Designing a minibinder against an S-adenosyl-L-methionine methyltransferase

The surface in question is a patch of loops and strands, bordered by a helix, on an S-adenosyl-L-methionine methyltransferase from Pseudomonadota (the sequence may be a single domain). The binder is a 64-residue miniprotein. All structures and binding outcomes here are computational estimates, and none has been measured.

Target: MSRLDSSIRRLQAQRGCLDWACEAIAGIPGIVIELGLGNGRTYDHLRERFGAGREIYAFDRRLAAHPACVPPADRLLLGELREILPRFAGGPVALAHADLGSGDGLESAALARWLGPALAPLMARGGIALSDQALADPRLSPLALPATVPDGRYFAYRRV

Starting binder: MRLKSRKEALRAFRRLPKRDRKFIRALIKRQGAKKLTDEIFRALITNYINNPPKDKTFRLPRRR

Predicted structure:
Amino acid sequence: MSRLDSSIRRLQAQRGCLDWACEAIAGIPGIVIELGLGNGRTYDHLRERFGAGREIYAFDRRLAAHPACVPPADRLLLGELREILPRFAGGPVALAHADLGSGDGLESAALARWLGPALAPLMARGGIALSDQALADPRLSPLALPATVPDGRYFAYRRV
Amino acid sequence: MRLKSRKEALRAFRRLPKRDRKFIRALIKRQGAKKLTDEIFRALITNYINNPPKDKTFRLPRRR
């Protein structure tokens, strides 16, 4: 398998997860949060899928996204996630998408362990959390992803 | 637009109308970051200028 093939499969899985989640939250009140803006590709996709139907807030330590993929100034929160997410009061959250895996794997896993408990109180009942790392909180119940998504690549949870 | 230093960002900020400056101060305060680094300050000003709020009726949540 070429590196090009591997990249295509990864992007298809990511898009598949996001598209599935957009449908799965139909009827759930709330906003969307993007935890990890990165290059802005997933934010751009979510913005397109939701149109004007939902507000999307993006969180990142820095602004490195392509200019066309940056949210408006009052929809972008910059700082350390551990500092800025607990103070966020824009909920309820219908969909949270976390992209925590860039860089150090041990630090990403530790951040994910912190994230579950920090995130659950913000989420609407029936809302969905998607993450590239496993989350842990009693209020976040694991969901099966579409069969086209490789096992262990993404994790999905319903807020119960 | 690209701001390459804190000095450039500060000059750009000061040229904005008073209403815009007040809004940006509220953004900084309500994001909750403990430290406003030069990179974050430049990014906030740059993003405000390039991607201003669509309307200013939505208020950022109050700090807890």

Each round makes substitutions in the binder and is compared with the parent sequence, the best design so far.

Problem 1. The starting binder has no reliable pose, so its contacts are unknown. What does G32I+A33M+P53F+F58E, all in loops, do?

Solution. Predicted binding is reduced. The variant also lacks a reliable pose, so contacts offer no explanation.

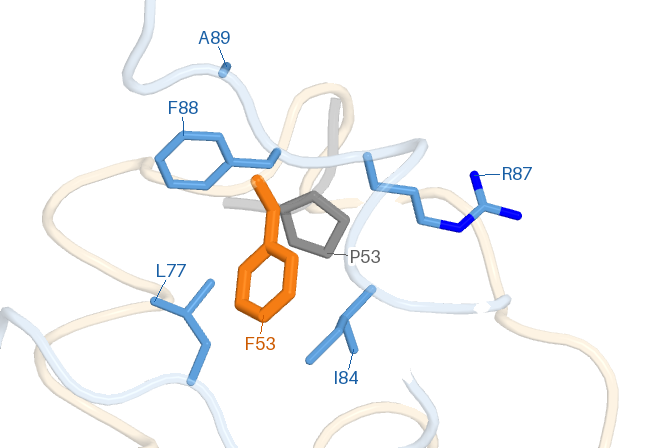
P53F near target L77, I84 and F88, with the old binder overlaid on the new pose; close-ups show old side chains gray, new ones orange and target residues blue. The close-ups each come from a single predicted structure, whose polar contacts are dashed; only those that persist from model to model count as bonds in the text.

Problem 2. Binder E39, in helix 3, has no established partner. How does E39Y fare?

Solution. It is computed to be unfavorable. Docking remains uncertain, leaving the cause unknown.

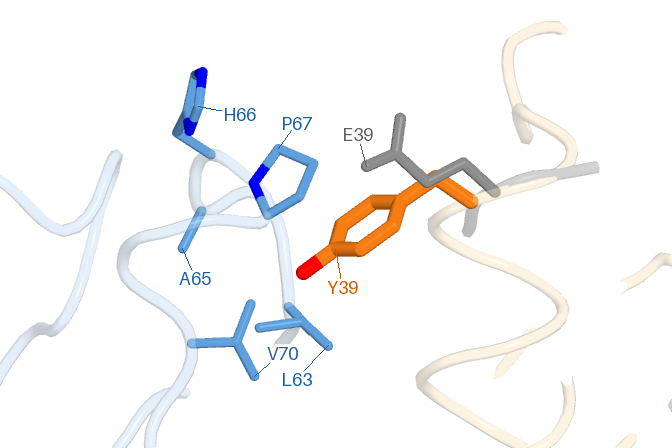
E39Y near target L63, H66 and V70, with the old binder overlaid on the new pose.

Problem 3. Neighboring I40 likewise has no known contact. What follows from I40N?

Solution. Predicted affinity is much higher, and this becomes the parent sequence. A defined pose appears, with N40 hydrogen-bonding to the backbone of target R61 and packing against target L78. The amide probably fixes the helix in place through a bond that isoleucine's side chain cannot make.

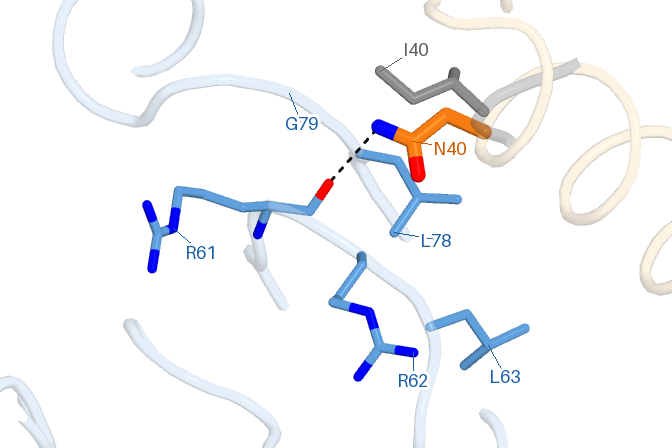
I40N with target R61, R62 and L78.

Problem 4. Binder E39 now lies against target R62 and forms a salt bridge with it. What does E39Y do in this setting?

Solution. It is predicted to be harmful. Y39 still rests on R62 and hydrogen-bonds to the backbone of target L63, but the salt bridge goes. Binder R30 also loses its bond to target L76, and binder K34 leaves target E83. Here the new bond apparently cannot repay those losses.

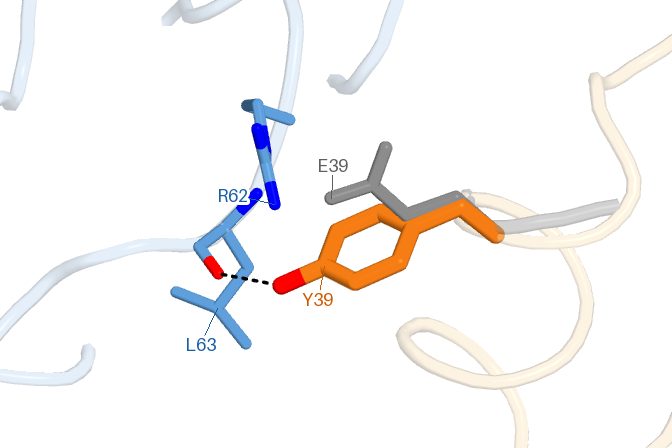
E39Y with target R62 and L63.

Problem 5. Binder Q31, in helix 2, packs against target L77 and bonds to the L78 backbone. In the loops, A33 grazes target R87, while P53 meets target D74 and F58 brushes it. What about Q31V+A33W+P53A+F58Q?

Solution. Predicted binding is sharply reduced, and the pose becomes uncertain. Valine cannot make glutamine's hydrogen bond, a plausible cause, though no substitution is isolated.

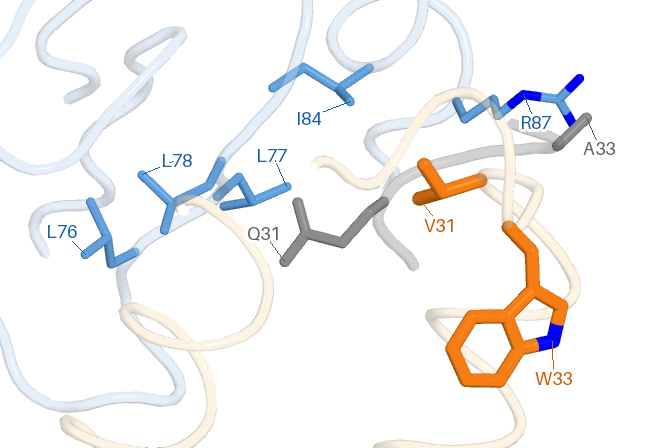
Q31V and A33W overlaid on the parent's pose, near target L77, L78 and R87.

Problem 6. Binder R30 bonds to the backbones of target D74 and L76 and lies on L77. Binder K34 touches target E83, A43 touches target L63, and N51 shares a backbone hydrogen bond with target A73. How does R30L+K34H+A43M+N51S compare?

Solution. It is computed to be strongly unfavorable, with no dependable docking. Losing arginine's bonds or crowding the small alanine site could each contribute.

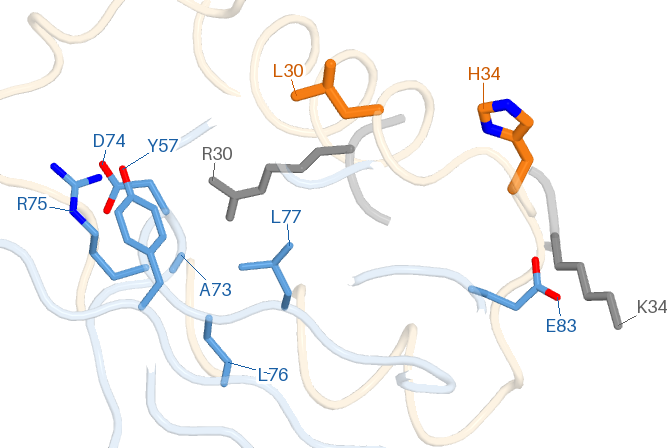
R30L and K34H overlaid on the parent's pose, near target D74, L76 and E83.

Problem 7. Binder N47, in helix 3, bonds to the backbone of target P71 and sits against A73. What is the effect of N47F?

Solution. Predicted affinity is far lower, and no clear pose survives. The ring is probably too bulky to fit so close to this target loop.

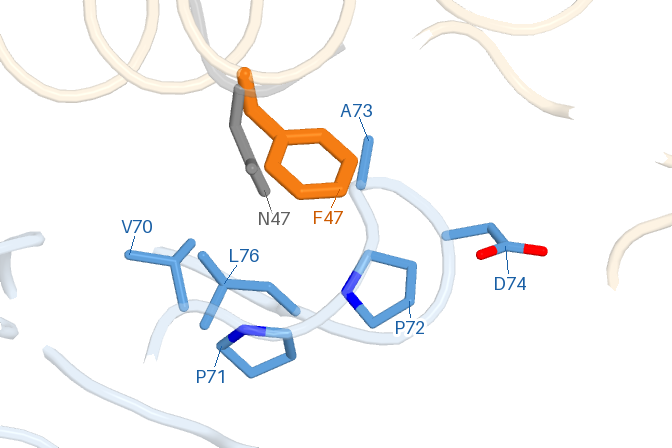
N47F overlaid on the parent's pose, near target V70, P71 and A73.

Problem 8. Binder L27, in helix 2, covers target A73 and D74, and P52 skims target P72. With A33 beside target R87 and N47 bonded to target P71, what does L27M+A33L+N47S+P52L do?

Solution. The set is predicted to be very harmful, leaving the binder without a settled position. Serine may fill too little space at 47, but the effects cannot be separated.

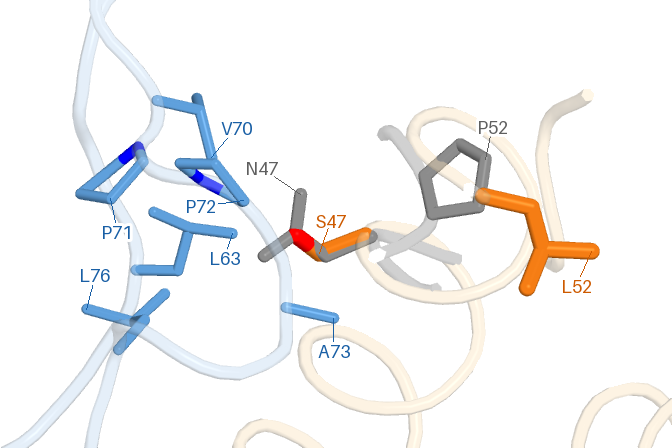
N47S and P52L overlaid on the parent's pose, near target P71, P72 and A73.

Problem 9. Binder L27 rests on target A73 and D74, and E39 pairs with target R62. How does L27I+E39Y fare?

Solution. Predicted binding is greatly reduced. I27 keeps leucine's partners, Y39 again trades the salt bridge for a bond to the target L63 backbone, and binder P61 reaches target F88. However, binder R30 lets go of target D74, L76 and L77, which may loosen helix 2.

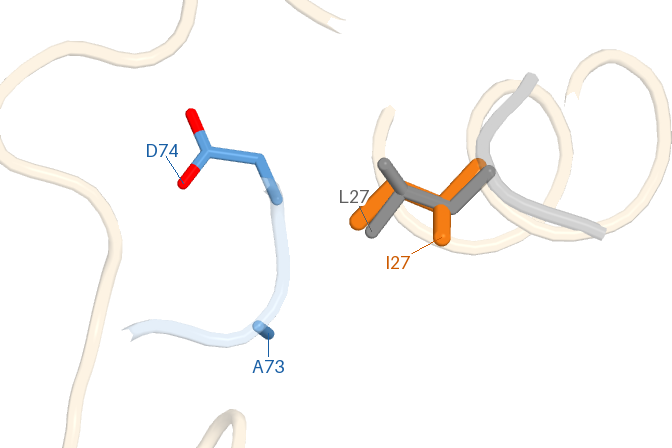
L27I with target A73 and D74.

Problem 10. Binder N40 and N47 bond to the backbones of target R61 and P71, respectively. What happens with N40E+N47I?

Solution. Predicted affinity falls steeply, and docking becomes unreliable. Glutamate is longer than asparagine and cannot donate a hydrogen bond, so it may break the anchor at 40, although N47I could share the blame.

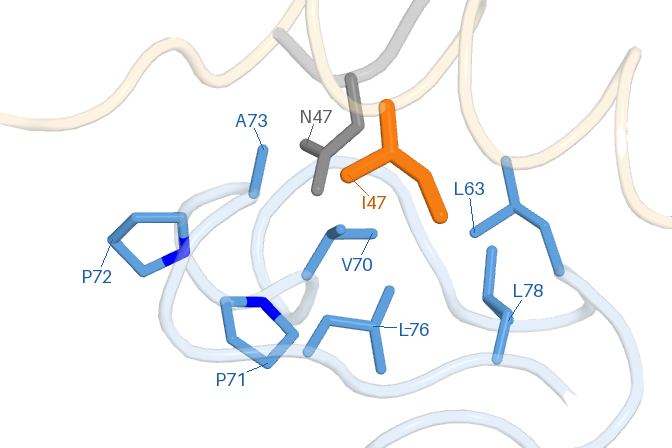
N47I with target V70, P71 and A73.

Problem 11. Binder Y48, in helix 3, leans on target A73, while E39 holds its salt bridge to target R62. What about E39D+Y48L?

Solution. The pair is computed to be highly unfavorable and yields no trustworthy pose. Both side chains are shorter and may fall short of their partners.

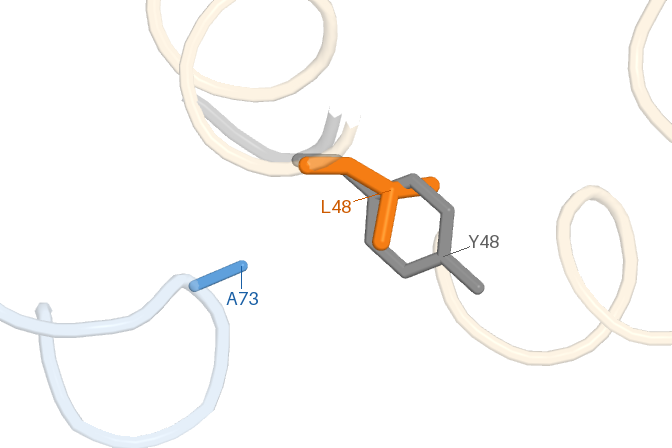
Y48L with target A73.

Problem 12. Binder R30 and Q31 both touch target L77 and bond to the backbone around it. What does R30K+Q31R do?

Solution. Predicted binding is much reduced, with the pose again unresolved. These bonds may depend on exact geometry: lysine lacks arginine's broad donor group, and arginine is longer than glutamine.

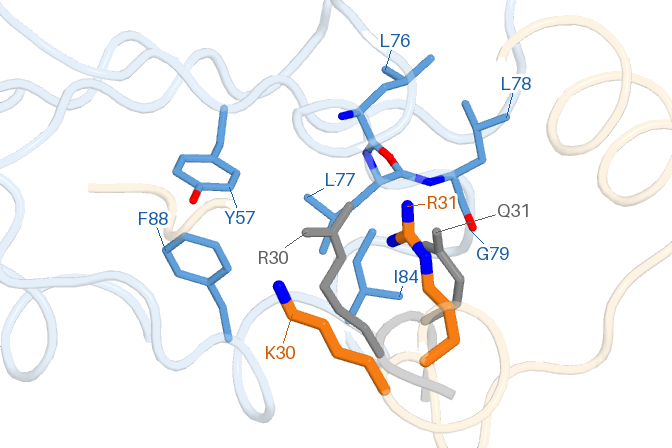
Q31R and R30K overlaid on the parent's pose, near target L76, L77 and L78.

Problem 13. Binder L27 contacts target A73 and D74, A33 grazes target R87, E39 pairs with target R62, and N47 bonds to target P71. How does L27I+A33P+E39Y+N47T compare?

Solution. It is predicted to be helpful, and all four substitutions enter the parent sequence. I27 keeps its partners, P33 settles against R87, and Y39 lies on target R62 and L63, bonding to the latter's backbone. T47 gives up the P71 bond and packs against target V70 and A73. Binder L44 also reaches A73, while P53 leaves target D74.

Since L27I+E39Y was unfavorable in round 9, A33P, N47T or both must change the balance. Proline may stiffen its loop, and compact threonine may seat helix 3 more snugly.

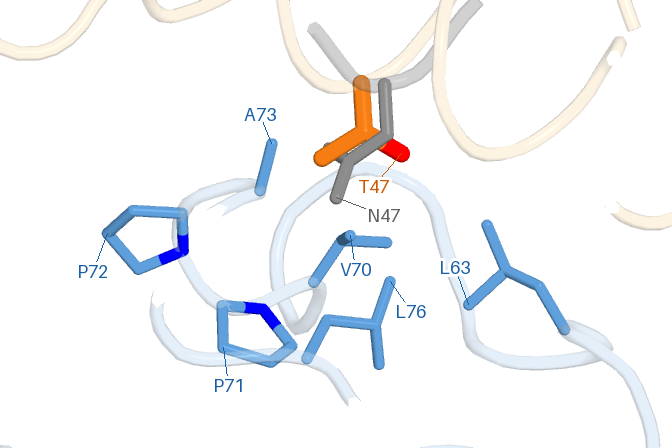
N47T with target V70, P71 and A73.

Problem 14. Binder Q31 still touches target L77 and bonds to the L78 backbone. What is the effect of Q31Y?

Solution. Predicted affinity is far lower, and the defined pose disappears. As the valine and arginine variants hinted, the site seems to need glutamine's reach and amide group.

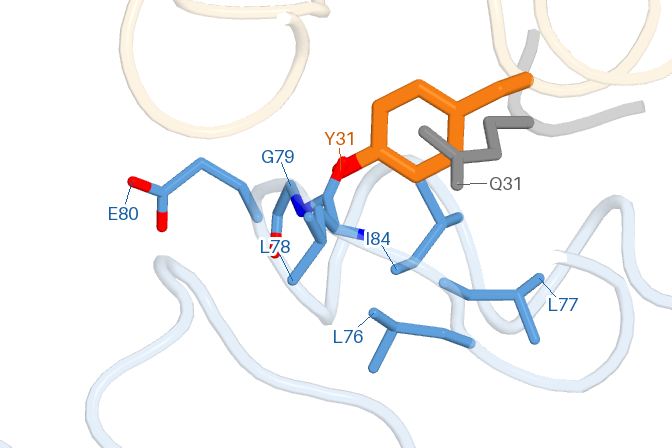
Q31Y overlaid on the parent's pose, near target L76, L77 and L78.

Problem 15. Binder R30 bonds to the target D74 backbone and touches L77, while P61, in the binder's tail, rests on target A89. What follows from R30S+P61L?

Solution. The pair is predicted to be very harmful. The binder shifts: L61 meets target L77, I84, R87 and F88, and the S30 backbone bonds to R87. Binder I27 and L44 leave target A73, and binder R64 approaches the like charge of R87. The tail's new packing apparently cannot replace the helices' grip.

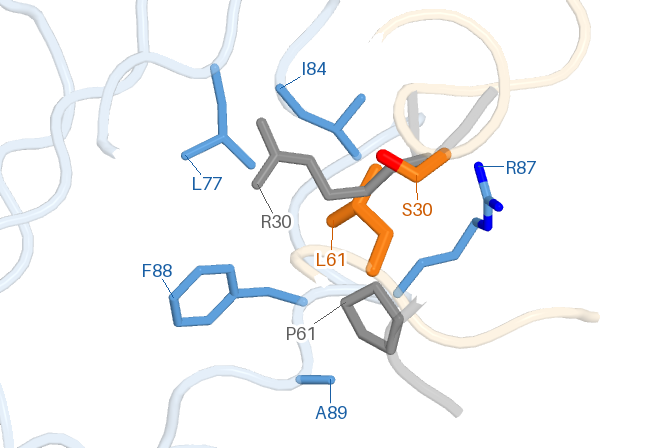
P61L and R30S near target L77, R87 and F88, with the old binder overlaid on the new pose.

Problem 16. Binder A26, in helix 2, and D55, in a loop, make no lasting target contact. What does A26E+D55N do?

Solution. Predicted binding is greatly improved, and both join the parent sequence. Neither new residue holds the target, and the only added contact brings binder R59 near the similarly charged target R75. The contacts do not explain the gain; an effect on the binder's own shape is possible.

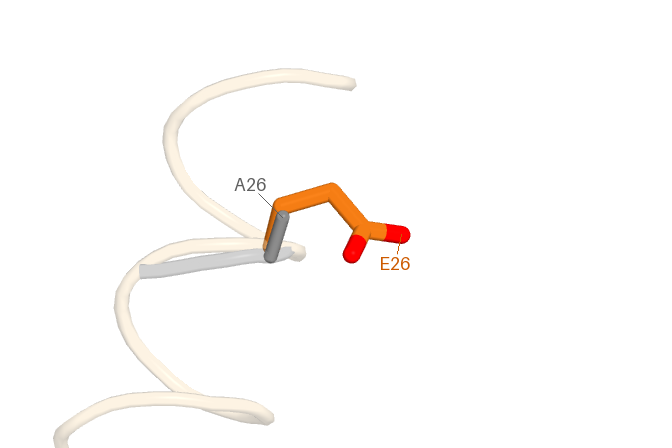
A26E, with no target residue close enough to draw.

Problem 17. Binder I27 lies against target A73 and D74. How does I27K fare?

Solution. It is computed to be strongly unfavorable. K27 bonds to the backbones of target A73 and L76, but the pose moves, and binder L60 and P61 lose target Y57 and A89. Satisfying the charged amine probably pulls the binder out of register, despite added contacts from binder Y39 and N51.

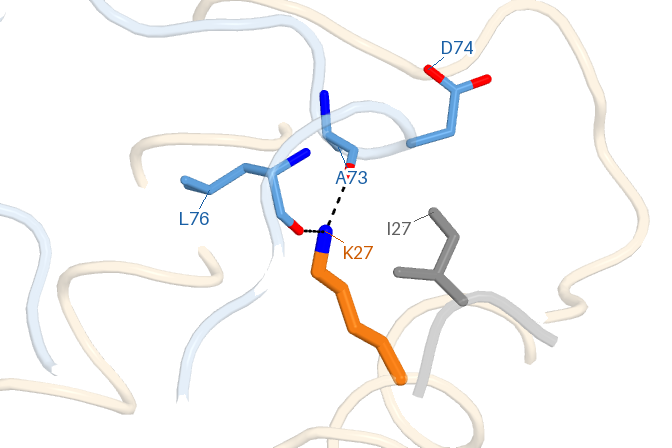
I27K with target A73, D74 and L76.

The best design comes from round 16 and carries A26E+L27I+A33P+E39Y+I40N+N47T+D55N. Its predicted binding is far better than the start's, and its modelled interface is well defined.

Final binder: MRLKSRKEALRAFRRLPKRDRKFIREIIKRQGPKKLTDYNFRALITTYINNPPKNKTFRLPRRR

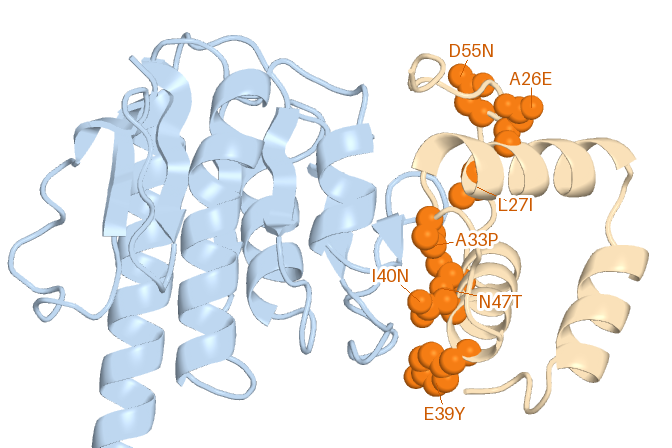
The final complex, with the target pale blue, the binder pale orange and side chains that differ from the start as orange spheres.

On this target, the predictions favor amides that reach exposed backbone. Binder N40 bonds to target R61 and packs against L78, while binder Q31 lies on target D74 and L77 and, in the final model, bonds to L76.

They also favor close packing around target A73 and D74, supplied by binder F23, I27, L44, T47 and Y48, with a nonpolar side chain at 27 and a compact one at 47. Binder Y39 and A43 cover target R62 and L63, and binder P33 meets target G79, E83 and I84, though Y39 and P33 succeed only within a combination. In the tail, binder R59 pairs with target E55, and L60 and P61 cover target Y57, F88 and A89.

The predictions argue against rings at binder positions 31 and 47, lysine at 27, and tyrosine at 39 without supporting substitutions. Every combination replacing N40 or R30 also fares poorly, although R30 makes no steady contact in the final model.